# Recognition of a Methanothrix plasmid stabilization protein by a minibinder

The target was a plasmid stabilization system protein from an unclassified Methanothrix, possibly a single domain of it.

Target sequence: MSFRVVFSSKSCKTIKSFDQEFKNRIKQAIQALGDDPWEKGTMKVKGHTYVRRKRVGNYRIIYRIDQERGEILIALVSKRDEETYKFDI

Starting binder, 63 residues: MFEFFMSKKNGYAILTREEKDGKKNYYIHLSKKGKEEKINLGTDSEEAYKKAKEIFEKFLKEQ

Backbone model:
């Protein structure tokens, strides 16, 4: 069962800053998450029950799953070596 | 295909959700040739997605 995808203001701003080629890669990755938020290659985010991450190139997508609404929130897109635990969800 | 749109050179359309005081509100962000719009789609998830899909489909029909 597929999930609706929605973006935070912060993730929207970050994605807008990418070149078109990388935007397409991010779009494909996010569509796959909408089809299966628990797909192979995704991982739980420590300390956050419904938050997971998926790697795309040098970036990772941080997203929150809302099963009751059938929705995932793309909360943050950040470089892999940045401190993701400093974000507020 | 309609969950979000990544840009062409001249613009983009992206569905967002903002949360304030525990209330979730949906918007679609549009950008066309240096003009930005943010359209309030309300608080109902299903209605917001329906409106966003219509807007996104129009956005994909260039001309």
């Amino acid at each position: 069962m597929s999930f609706r995808v929605v973006f935070s203001s912060k993730s929207c701003k970050t994605i807008k800053s990418f070149d078109q080629e990388f935007k397409n890669r991010i779009k494909q990755a996010i569509q796959a998450l909408g089809d299966d938020p628990w797909e192979k290659g995704t991982m739980k985010v420590k300390g956050h029950t419904y938050v997971r991450r998926k790697r795309v190139g040098n970036y990772r997508i941080i997203y929150r799953i809302d099963q009751e609404r059938g929705e995932i929130l793309i909360a943050l897109v950040s470089k892999r070596d940045e401190e993701t635990y400093k974000f507020d969800i | 295909m309609f969950e979000f749109f990544m840009s062409k050179k001249n613009g983009y359309a992206i569905l967002t959700r903002e949360e304030k005081d525990g209330k979730k509100n949906y918007y679609i962000h549009l950008s066309k040739k240096g003009k930005e719009e943010k359209i309030n789609l309300g608080t109902d998830s299903e209605e917001a997605y329906k409106k966003a899909k219509e807007i996104f489909e129009k956005f994909l029909k260039e001309q």

The site centred on the target's R4–F7 strand, with helical residues from S9 to Q31 on one side and E71 and L73 on the other. The binder's second strand paired with it through backbone hydrogen bonds to target F7. Nothing was measured: all structures and binding effects were computational predictions.

Each candidate carried one swap, chosen by a script, and was compared with the parent, the best design up to that point.

## The N-terminal loop and the paired strands

The complex between the target and the E3P variant was predicted to be tighter than the parent's. Binder E3 had rested against target V5, whereas proline made no lasting contact. The contacts did not explain the gain, though proline may have usefully stiffened the loop. This candidate became the parent.

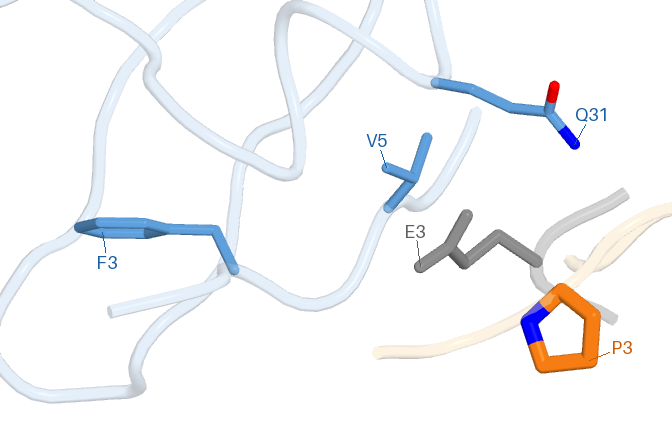
E3P near target F3, V5 and Q31, with the old side chain gray, the new one orange and target residues blue. Throughout, dashed lines are the polar contacts of just the one model drawn; only those that persist from model to model count as bonds in the text.

Variant I14L was computed to be affinity-lowering. In the binder's second strand, I14 had touched target F7, C12 and K16; leucine kept only F7 and C12. Isoleucine's branch close to the backbone suits strands and may have fitted this surface better.

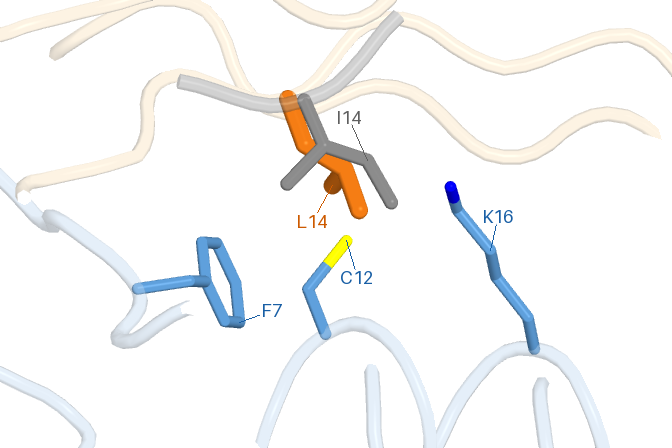
I14L beside target F7, C12 and K16.

F4L, in the binder's loop, left predicted binding about as it was. Phenylalanine had lain against target F7, I30 and Q31. Leucine met F7 and K27, while binder F2 took up contacts with K27, I30 and Q31, perhaps compensating. The parent was retained.

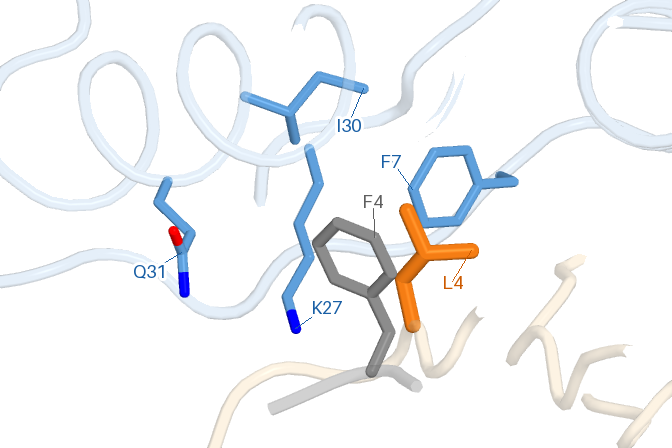
F4L with target F7, K27, I30 and Q31.

Predicted binding strength for L15G was far lower than for the parent. Binder L15 had covered target V6 and shared a backbone hydrogen bond with target F7; the variant could not be placed reliably on the target. Glycine removed the nonpolar side chain and probably loosened the strand where it paired.

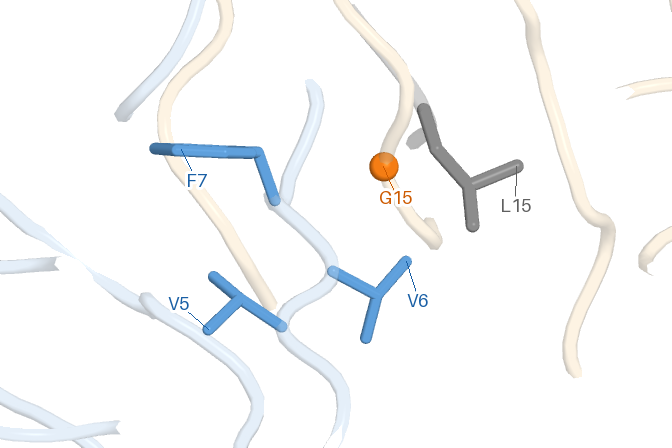
L15G, laid onto the parent's pose, beside target V5, V6 and F7.

Following Y49Q, the binder was expected to bind more weakly. From the binder's helix, Y49 had leaned on target R4 and hydrogen-bonded to target E71. Glutamine kept the R4 contact but lost the bond, presumably lacking tyrosine's reach.

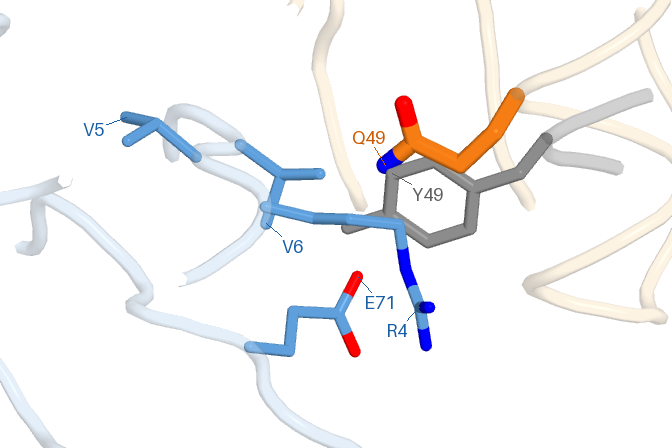
Y49Q with target R4, V5, V6 and E71.

## The loop beside the target's helical face

Put simply, M1E made the modelled binder stick less tightly. Binder M1 had lain against target Q31 and G34, whereas glutamate only grazed target S2 through V5. A charged side chain apparently suited that resting place poorly, and a new hydrogen bond from binder Y49 to the backbone of target V5 did not compensate.

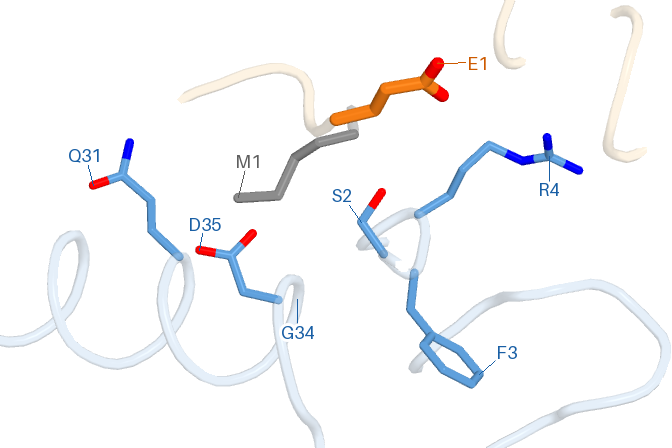
M1E with target S2, F3, R4, Q31, G34 and D35.

The complex with the F4E variant was predicted to be looser than the parent's. The ring's contacts with target F7, I30 and Q31 gave way to a faint brush with target V5. A carboxylate is costly to strip of water, which probably kept it out of this largely nonpolar patch.

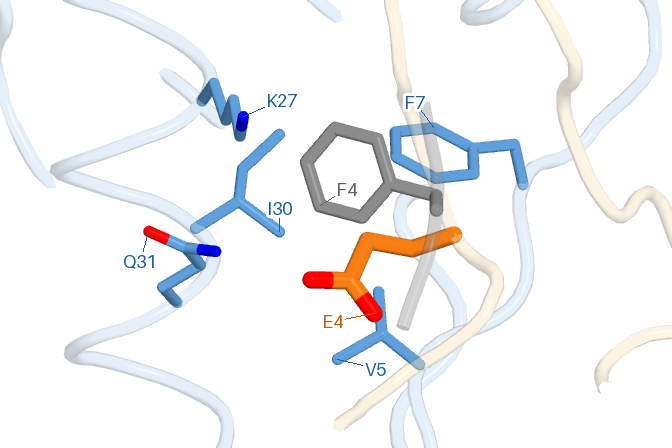
F4E near target V5, F7, K27, I30 and Q31.

Variant F4V was computed to be strongly affinity-enhancing. Valine kept phenylalanine's contacts with target F7, I30 and Q31 and added V5 and K27, although binder E18 lost its hydrogen bond to target S9. Given the leucine and glutamate results, the patch seemed to favor a compact nonpolar group, which may have let the loop settle closer. This candidate became the parent, carrying E3P/F4V.

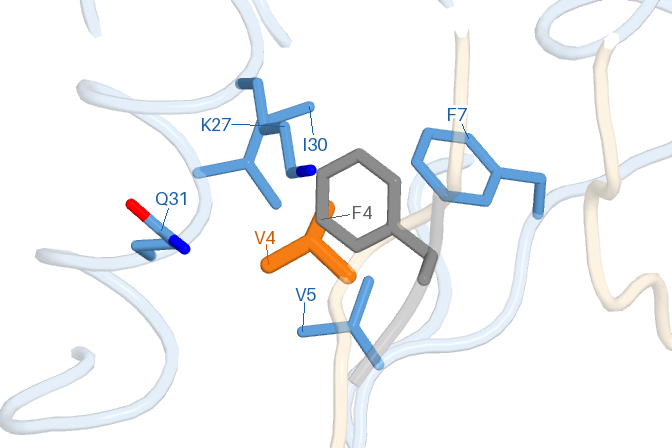
F4V with target V5, F7, K27, I30 and Q31.

## Around the target's first strand

I14T, in the binder's second strand, greatly weakened predicted binding. Threonine still touched target F7 and C12, but binder V4 lost target V5, K27 and I30. Hydrogen bonds appeared from binder E18 to target S9 and from binder S45 to target E71, without rescuing it. Threonine branches like isoleucine, so branching alone seemed insufficient without nonpolar bulk.

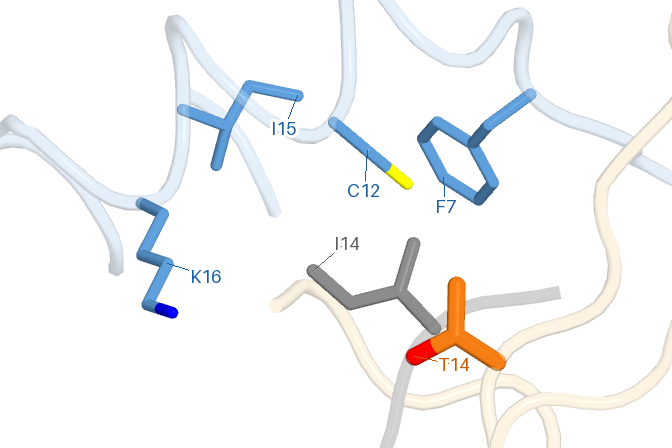
I14T beside target F7, C12, I15 and K16.

Modelled binding strength for F5E fell far below the parent's. Binder F5 had nestled among target F7, I15, K23 and K27, with a backbone hydrogen bond to K27. Glutamate held no persistent contact, and binder V4 lost target V5 and K27. Despite their positive tips, the lysines apparently served here as greasy walls for a ring.

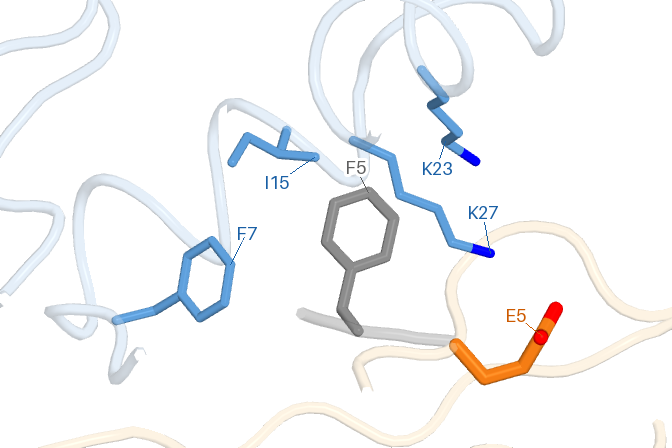
F5E with target F7, I15, K23 and K27.

Following L15F, the binder was predicted to bind far more weakly. Leucine's contact with target V6 and its backbone bond to target F7 gave way to a complex with no dependable arrangement. Together with the glycine result, this suggested a narrow size window, with a ring perhaps too bulky for the strands to pair.

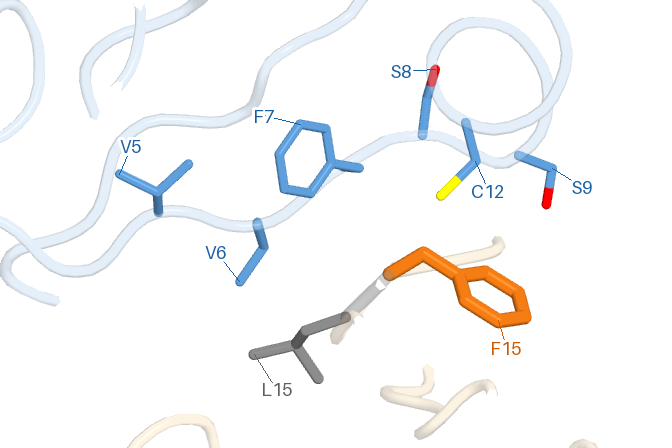
L15F near target V5, V6, F7, S8, S9 and C12.

In short, F2Y was expected to make the binder stick less tightly. In the binder's loop, F2 had lain against target R4, while tyrosine found no stable partner. The added hydroxyl may have favored a position facing water.

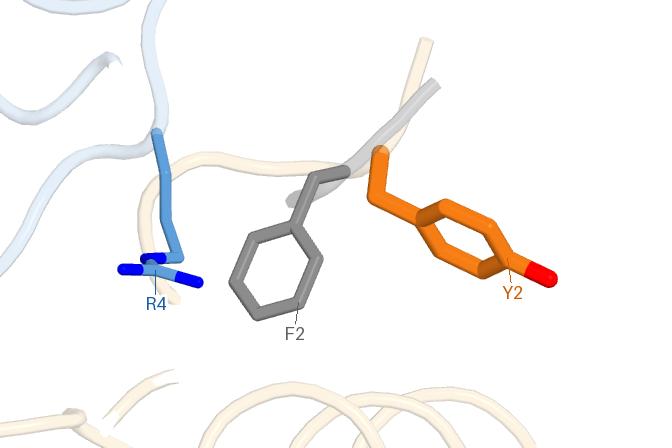
F2Y near target R4.

The complex with the I14F variant was computed to be weaker than the parent's. The ring added target I15 and K16 to isoleucine's contacts with F7 and C12, and binder S7 and Y12 gained hydrogen bonds to target K23 and K16, respectively. However, binder F2 lost target R4, V4 lost target K27, and F5 lost target K23. The extra bulk probably displaced the loop, so broader local contact did not pay.

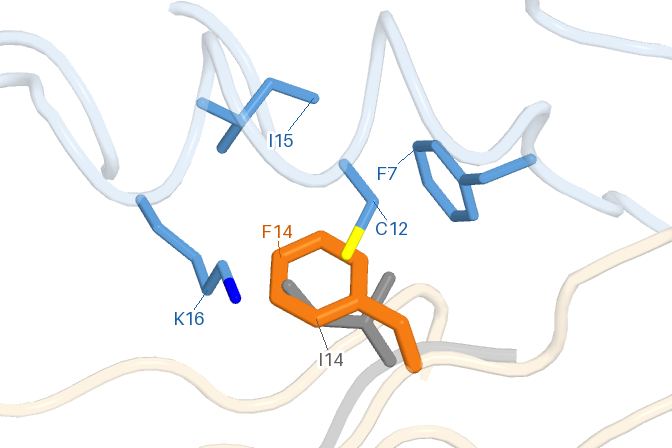
I14F with target F7, C12, I15 and K16.

## The flanks of the paired strands

Variant Y26E was predicted to be sharply affinity-lowering. On the binder's third strand, Y26 had pressed against target V6 and E71 and hydrogen-bonded to E71. Glutamate scarcely reached V6, the binder shifted, and its V4 lost target K27, I30 and Q31. Removing the ring and putting a negative charge near E71 may both have contributed.

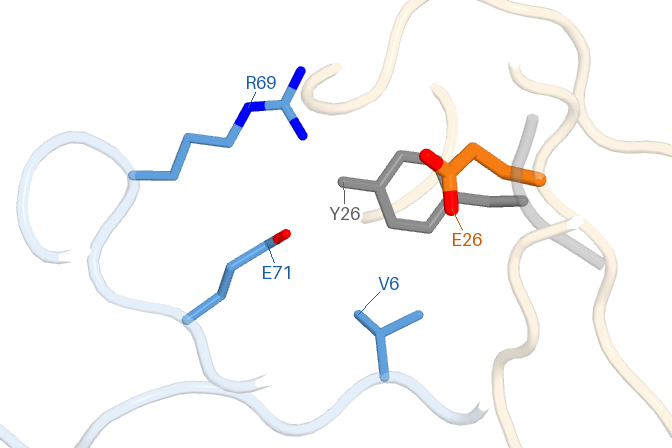
Y26E near target V6, R69 and E71.

T16K, in the binder's second strand, greatly weakened modelled binding. Threonine had sat against target F7 and C12; lysine touched S9 and C12 but left F7. Binder H29 also lost target C12, and binder V4 lost target K27. The long, charged chain seemed a poor match for this spot beside the paired backbones.

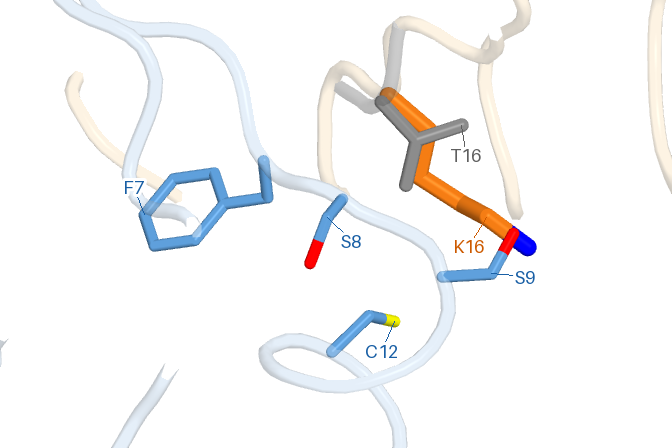
T16K beside target F7, S8, S9 and C12.

Computed binding strength for S7M was lower than for the parent. On the binder's first strand, S7 had hydrogen-bonded to target Q20 through both backbone and side chain. Methionine instead lay against target K16 and K23, and binder F5 lost K23. The new packing apparently could not replace the small polar anchor.

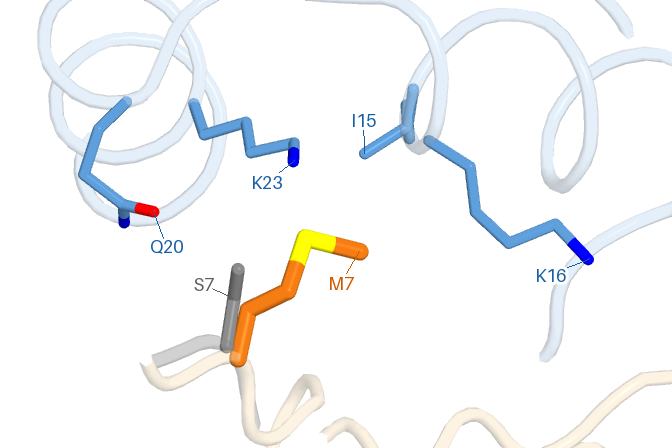
S7M with target I15, K16, Q20 and K23.

Following T16L, the binder was expected to bind far more weakly. Leucine touched target F7 and C12, as threonine had, but binder E18 lost its packing against target S9 and binder H29 lost target C12. Hydrogen bonds gained by binder Y12, E18 and S45 did not make up for this. Since both leucine and lysine fared poorly, size or shape probably mattered more than charge.

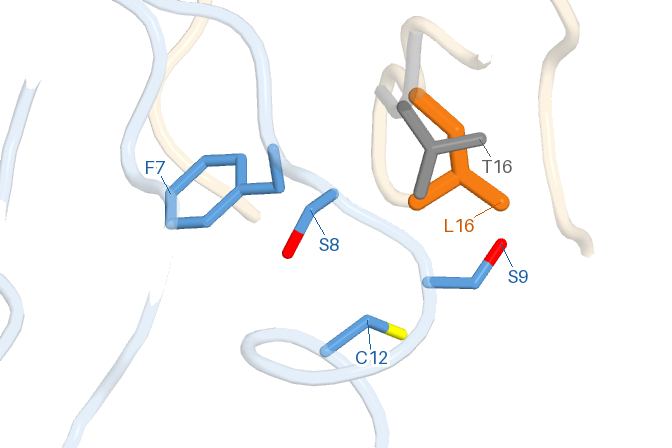
T16L beside target F7, S8, S9 and C12.

## The interface as a whole

The best design was E3P/F4V, with a confidently modelled interface and predicted binding far stronger than that of the starting design.

Final sequence: MFPVFMSKKNGYAILTREEKDGKKNYYIHLSKKGKEEKINLGTDSEEAYKKAKEIFEKFLKEQ

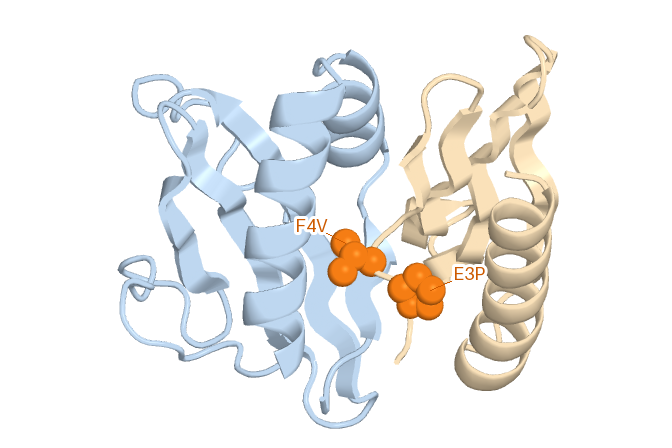
The final complex, with the target pale blue, the binder pale orange and side chains that differ from the start as orange spheres.

The predictions favored a binder strand paired with the target's backbone at F7, carrying isoleucine at 14, a mid-sized leucine at 15 and a small, branched threonine at 16. In the binder's loop, they favored proline at 3, compact valine at 4 against target V5, F7 and I30, and phenylalanine at 5 between target F7, I15 and the lysines. Binder M1 and F2 were preferred to the more polar alternatives tried.

At the edges, the models favored binder S7 bonding to target Q20, and tyrosines at 26 and 49 bonding to target E71. Salt bridges from binder R17 to target E71 and from binder E46 to target R4 were present but untested. The predictions argued against glutamate in place of nonpolar or aromatic contacts, extra bulk or glycine in the pairing strand, and trading close packing around target F7 for peripheral hydrogen bonds.